Researcher: A tryptophan sits beside a short strand in the site on our target, a bacterial lysozyme. We start from a 71-residue minibinder.

Target: MKASTKARNLIQQFEGLRLQSYLCPARRWTIGYGHTGPDVTPAMTITAARAASLFDADLAPIEDRLNAWLTADGLTLTQGQFDALCSFAFNLGLSALRGSTLWRKIIANPADPSIPAEFARWVYATQGGKKIKLPGLVNRRQAEAKLWQS

Starting binder: MTLEFFFVGNLEKLESLLESLGVDYVLIVADGDDDDDEAKVIIFLDDDNDISESEARYIVRKLYEESLENQ

Modeller: That tryptophan is the target's W122. The binder's second strand pairs with the target strand running on from it, through Y124 and T126. Every structure and every effect on binding here comes from a prediction model, and none is measured.

Researcher: The first variant changes the binder's Y to F at position 25 and A to K at position 30. What do those residues touch?

Modeller: On the second strand, Y25 hydrogen-bonds to the target's Q127 and G128, and A30 rests against its R121 and W122. The variant underperforms the start in silico. F25 loses those bonds. K30 forms a salt bridge with the target's E118 but brings positive charge near R121, so either mutation could be responsible.

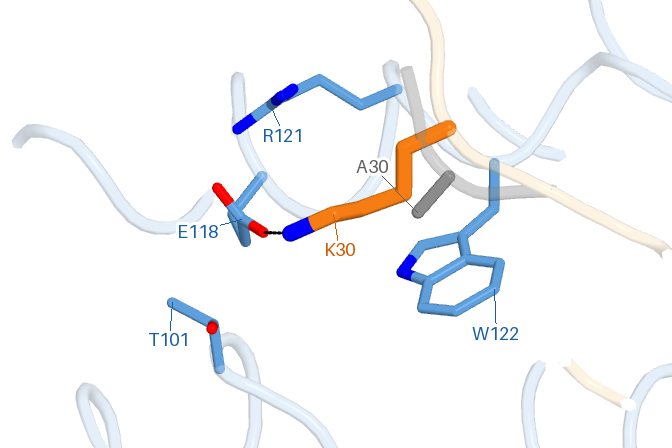
A to K at position 30 near T101, E118, R121 and W122, with the old side chain gray, the new one orange and target residues blue. These views use one predicted model apiece and draw its polar contacts as dashes; the description keeps to bonds found in a majority of the models.

Researcher: What about F to L at position 6 with I to Y at position 28?

Modeller: F6, on the first strand, covers the target's A96, G99, S100 and W122, while I28 touches A125. Predicted binding is reduced. Y28 also reaches the target's L92, but L6 keeps only G99. Leucine may be too small to cover that patch, though the tyrosine could contribute.

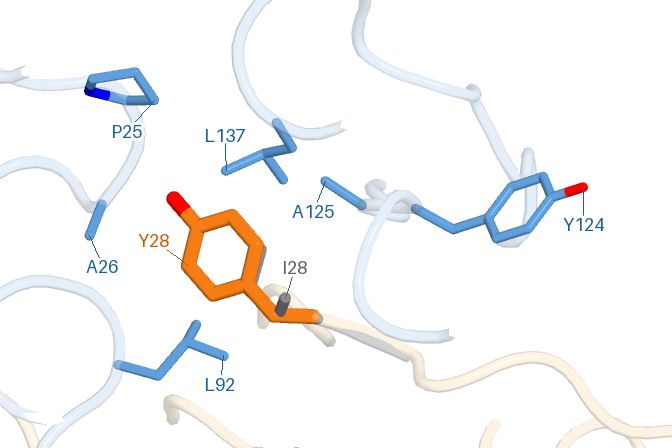
I to Y at position 28, with the target's L92, Y124, A125 and L137.

Researcher: And V to S at position 8 with V to F at position 26?

Modeller: V8 has no lasting target contact, and V26, on the second strand, touches only Q127. This variant outperforms the start in silico and becomes the best design so far. F26 spreads across the target's A26, A125, T126 and Q127, and the binder's I28 now reaches L92. S8 makes no steady contact, so the broader ring is the likelier cause.

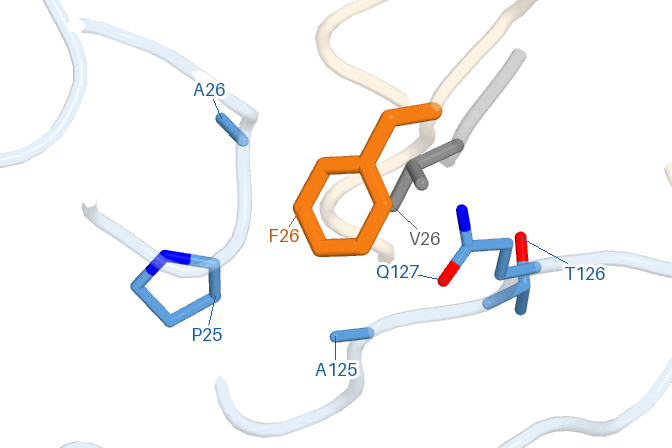
V to F at position 26, among the target's P25, A26, A125, T126 and Q127.

Researcher: Carrying both forward, what of E to R at position 19 and D to Q at position 31?

Modeller: E19, in the first helix, grazes the target's G128 and G129. The loop residue D31 contacts R121 and Y124 and forms a salt bridge with K131. The variant ranks far lower, and the model cannot place it reliably. Both mutations remove negative charge, and glutamine cannot keep that salt bridge, which may matter.

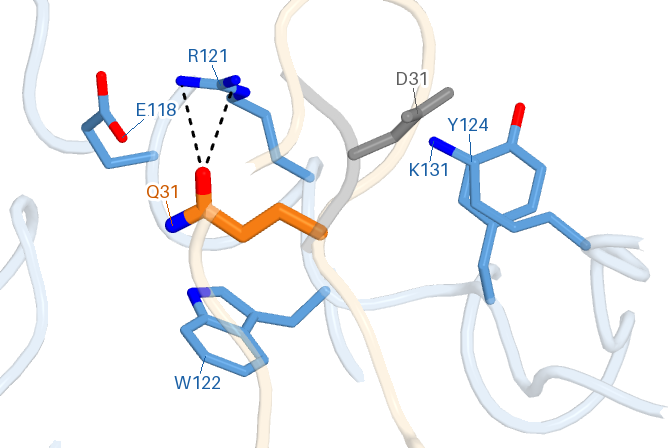
D to Q at position 31, near the target's R121, Y124 and K131.

Researcher: How about L to E at position 11 and F to Y at position 44?

Modeller: L11, in the first helix, only brushes the target's T126. F44, on the third strand, lies against its A26 and R27. Predicted binding is improved, making this the best design so far, and both mutations carry forward. E11 forms a salt bridge with the target's K131, while Y44 adds a hydrogen bond to the A26 backbone. Either new polar contact could help.

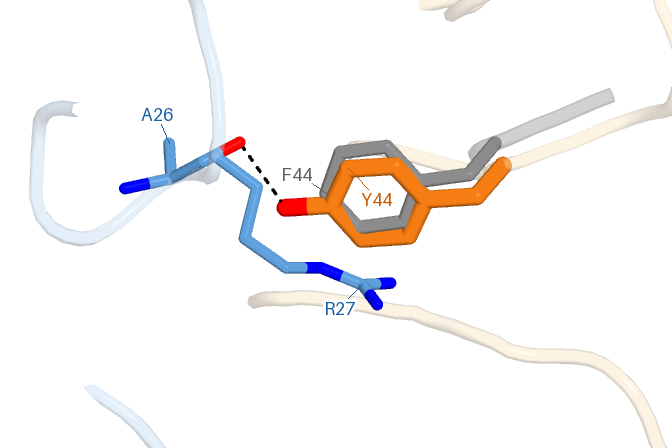
F to Y at position 44, beside the target's A26 and R27.

Researcher: Suppose we take Y to F at position 44, with Y to E at position 64.

Modeller: Y44 makes that backbone bond, and Y64, in the second helix, has no steady contact with the target. This ranks lower than the best design so far. F44 keeps the packing without the bond, and the binder's I28 loses the target's A125 and L137. E64 makes no contact either, so any effect it has is presumably indirect.

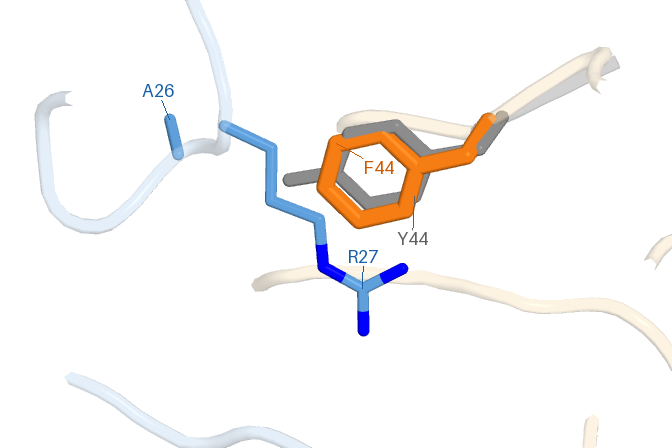
Y to F at position 44, against the target's A26 and R27.

Researcher: What happens with T to I at position 2 and V to S at position 29?

Modeller: T2, on the first strand, hydrogen-bonds to the target's R28. V29 pairs its backbone with V123 and Y124 and leans on K131. The variant is less likely to bind, by the model. I2 trades its bond for packing, and S29 keeps the pairing but loses K131. Serine also favors strands less than valine does, which might loosen this edge.

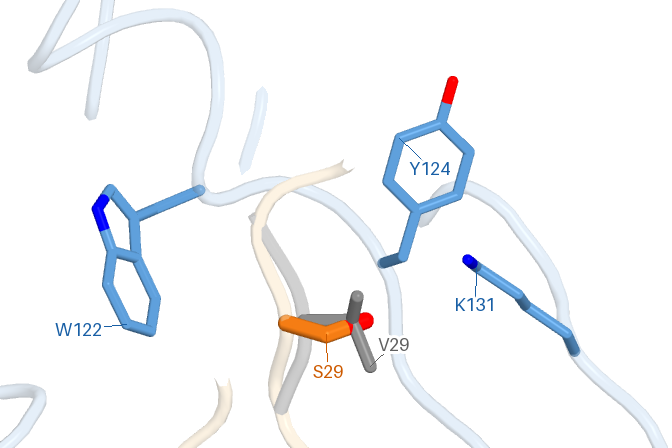
V to S at position 29, with the target's W122, Y124 and K131.

Researcher: And T to I at position 2 together with Y to F at position 44?

Modeller: The old hydroxyls bond to the target's R28 and A26, respectively. Predicted binding is essentially unchanged, so we keep the best design so far. Both replacements still pack there, and the two hydrogen bonds look dispensable. That points to the binder's S29 and E64 in the earlier declines, and to E11 in the earlier gain, without isolating any of them.

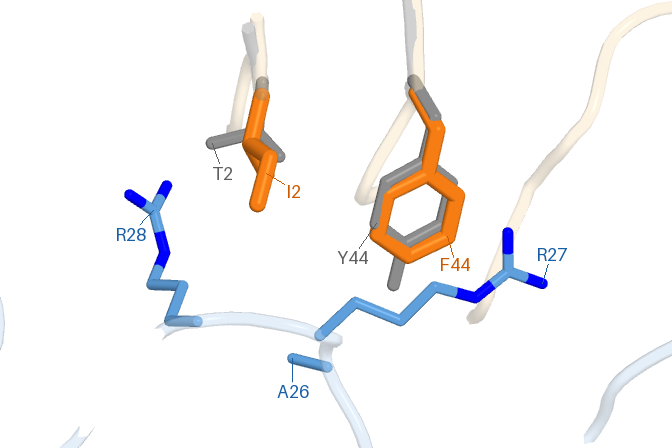
Y to F at position 44 and T to I at position 2, by the target's A26, R27 and R28.

Researcher: What if G to L at position 32 accompanies Y to F at position 44?

Modeller: G32 is a loop residue just skimming the target's R121, and Y44 sits on A26 and R27. The variant underperforms badly in silico, with no dependable bound arrangement. Since F44 is tolerated in the previous variant, leucine is the suspect. The loop may need glycine's flexibility or small size.

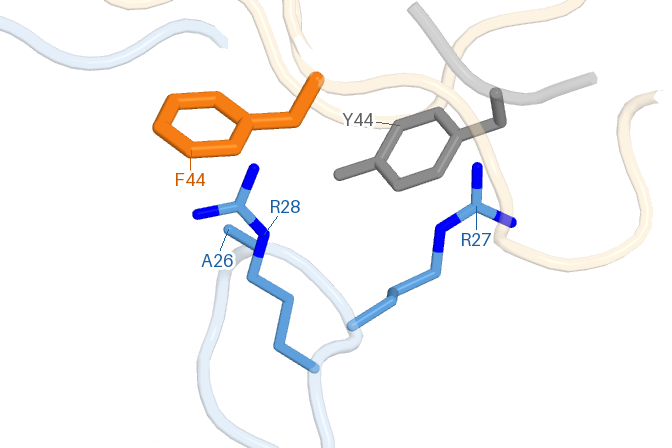
Y to F at position 44 near the target's A26, R27 and R28, with the variant laid onto the earlier design's pose.

Researcher: Take V to S at position 29 with I to T at position 42.

Modeller: V29 belongs to the paired strand, and I42, on the third strand, lightly touches the target's A26 and R28. Predicted binding is sharply reduced, and no trustworthy complex emerges. The earlier S29 variant still docks, so T42 may add damage, perhaps by weakening the binder's own sheet.

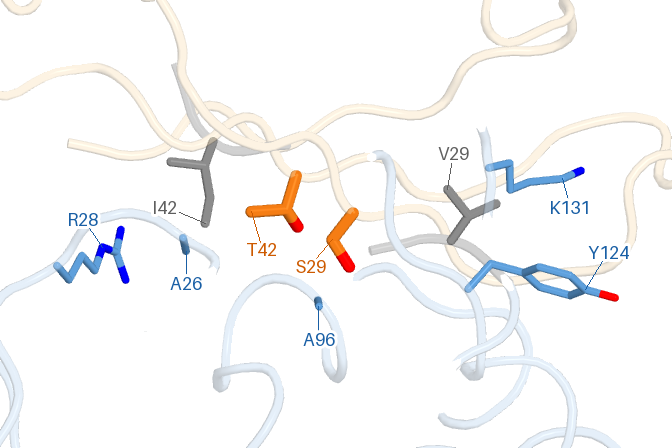
V to S at position 29 and I to T at position 42, overlaid on the earlier pose near the target's A26, R28, Y124 and K131.

Researcher: What about L to I at position 27 and K to I at position 40?

Modeller: L27 packs and hydrogen-bonds with the target's T126. K40, on the third strand, touches L92 and bonds to its backbone, despite the positive R28 nearby. The variant ranks lower. I27 keeps only the backbone pairing, I40 shifts to the target's S95 and A96, and the binder's E11 loses its salt bridge. These losses may outweigh any relief from charge repulsion.

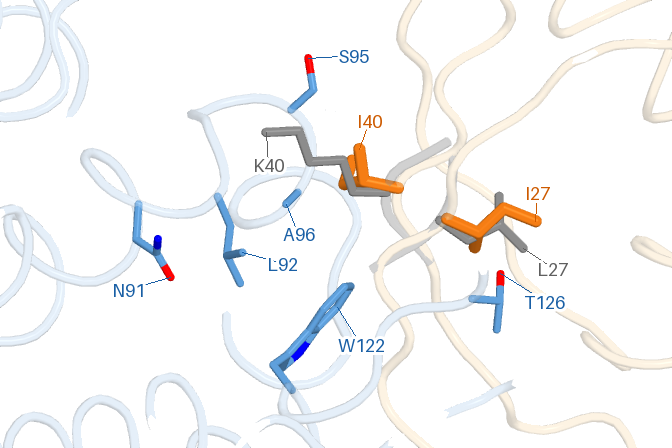
K to I at position 40 and L to I at position 27, with the target's L92, S95, A96 and T126.

Researcher: And F to Q at position 6 with A to Y at position 39?

Modeller: F6 covers the patch beside the target's W122, which the third strand's A39 hardly touches. By the model, this variant is much less likely to bind, and its placement is uncertain. Glutamine removes a hydrophobic ring, and tyrosine may crowd a spot that holds only a methyl group.

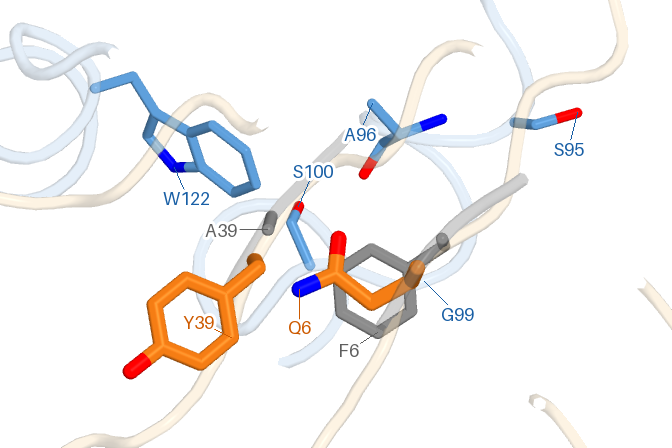
F to Q at position 6 and A to Y at position 39, near the target's A96, G99, S100 and W122.

Researcher: How do D to P at position 31 and G to E at position 32 fare?

Modeller: D31 engages the target's R121, Y124 and K131, and G32 sits at the edge of R121. The variant ranks far lower, without a credible docking. Proline removes the charge at 31, and both mutations restrict the backbone, so the loop may lose its shape.

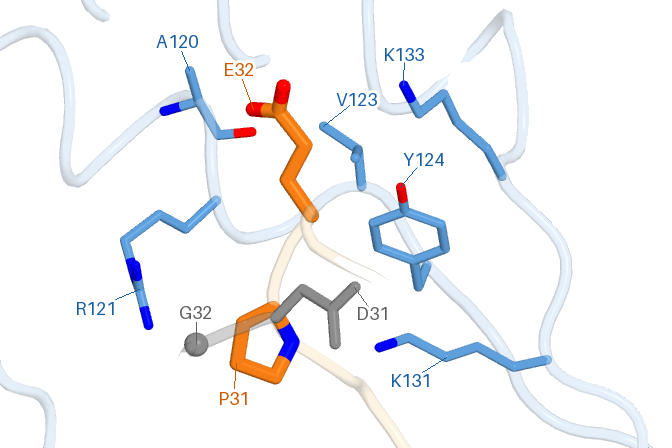
D to P at position 31 and G to E at position 32, by the target's R121, Y124 and K131.

Researcher: Consider F to T at position 6 and A to I at position 30.

Modeller: Both old residues touch the target's W122, and A30 also bonds through its backbone to R121. Predicted binding is greatly reduced, with no reliable complex to inspect. Threonine probably covers too little, while isoleucine may be too bulky. Their shares cannot be separated.

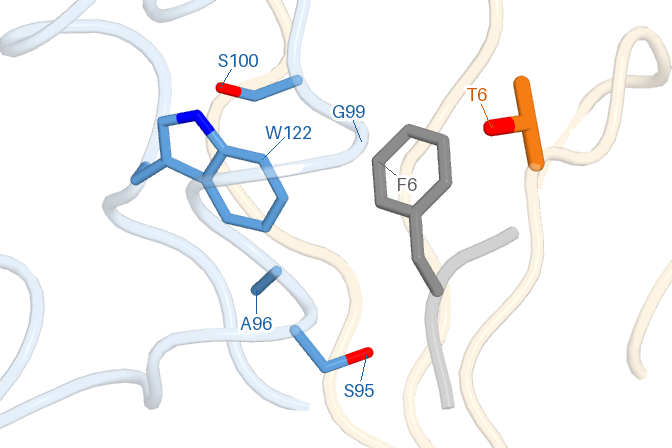
F to T at position 6, superimposed on the earlier pose beside the target's A96, G99, S100 and W122.

Researcher: What of E to P at position 15 and E to R at position 38?

Modeller: E15, in the first helix, scarcely meets the target's T126 and G129. E38, on the third strand, touches S100 and W122, hydrogen-bonds to T101 and forms a salt bridge with R121. The variant underperforms heavily in silico, and the model finds no convincing fit. Arginine would face the target's R121 with like charge, and proline could break the helix.

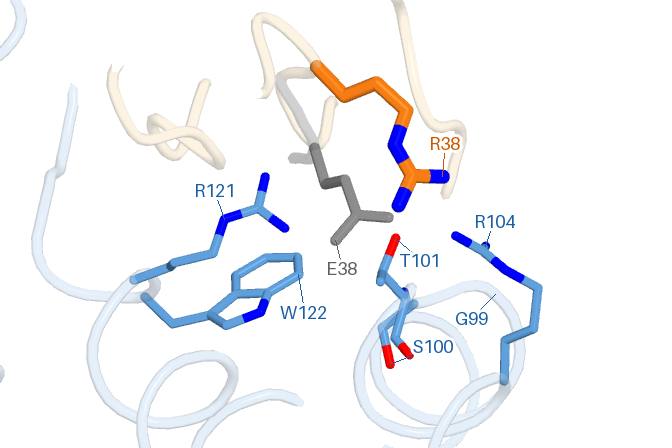
E to R at position 38, laid onto the earlier pose near the target's S100, T101, R121 and W122.

Researcher: And A to Q at position 30 with K to M at position 40?

Modeller: A30 nestles against the target's R121 and W122, and K40 holds L92. This ranks much lower. Q30 hydrogen-bonds to R121, but M40 touches only A96, and the binder's F6 loses W122 while its L27 loosens on T126. A larger residue at 30 may displace its neighbors, and methionine cannot make lysine's side-chain bond.

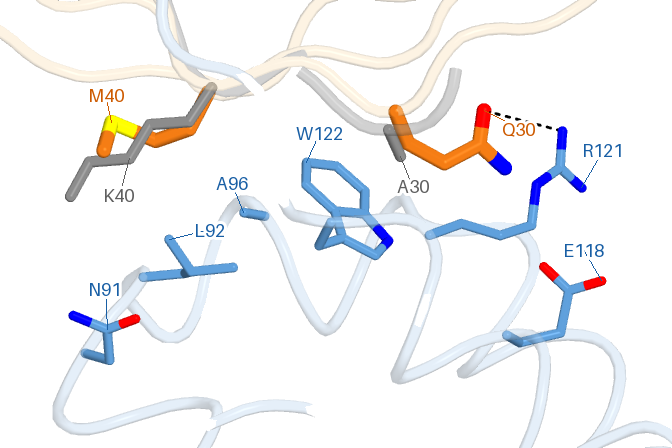
K to M at position 40 and A to Q at position 30, with the target's L92, A96, R121 and W122.

Researcher: What about Y to M at position 25 and F to L at position 26?

Modeller: Y25 now only grazes the target's T126, whereas F26 spans its P25, A26, A125 and T126. Predicted binding is strongly reduced. M25 has no steady contact, L26 keeps only the target's A26, and the binder's E11 loses K131. That fits a need for a broad ring at 26, although M25 could contribute.

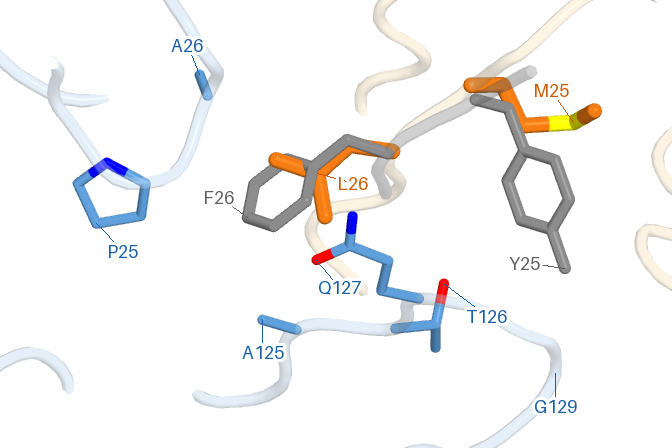
F to L at position 26 and Y to M at position 25, near the target's P25, A26, A125 and T126.

Researcher: And D to F at position 24 with E to V at position 38?

Modeller: D24, in a loop, forms a salt bridge with the target's R27, and E38 engages T101 and R121. The variant is far less likely to bind, by the model, which cannot settle on a position for it. Replacing two arginine partners with hydrophobic residues is a plausible cause.

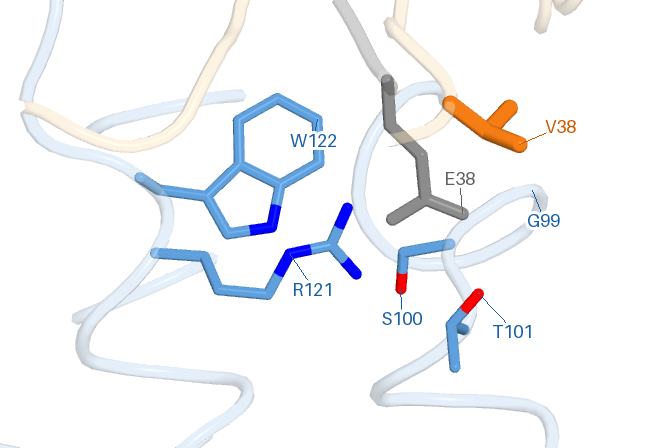
E to V at position 38, overlaid on the earlier pose by the target's T101, R121 and W122.

Researcher: Which design comes out best overall?

Modeller: The one carrying V to S at position 8, L to E at position 11, V to F at position 26 and F to Y at position 44. It ranks far higher than the start, with a confidently predicted interface.

Final binder: MTLEFFFSGNEEKLESLLESLGVDYFLIVADGDDDDDEAKVIIYLDDDNDISESEARYIVRKLYEESLENQ

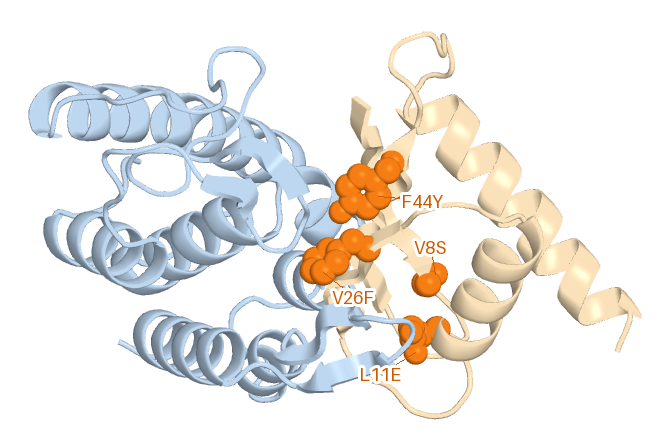
The final complex, with the target pale blue, the binder pale orange and the side chains that differ from the start as orange spheres.

Researcher: So what does this target want from a binder?

Modeller: Mutations come in pairs, so individual roles are inferred. The predictions favor a strand paired with the target's V123 to T126, with hydrophobic side chains at binder positions 27 to 29. They favor phenylalanine at 6, beside the target's W122, and at 26, across its A26 and A125.

Around that core, they favor acidic binder residues facing the target's positive charges: E11 and D31 at K131, E38 at R121, D24 at R27 and E4 at R28. The binder's K40 appears useful for its bond to the L92 backbone, while position 44 seems to accept either phenylalanine or tyrosine.

The predictions argue against shrinking the rings at 6 and 26, enlarging A30 or G32, putting serine at 29, or removing the negative charge at 31 or 38.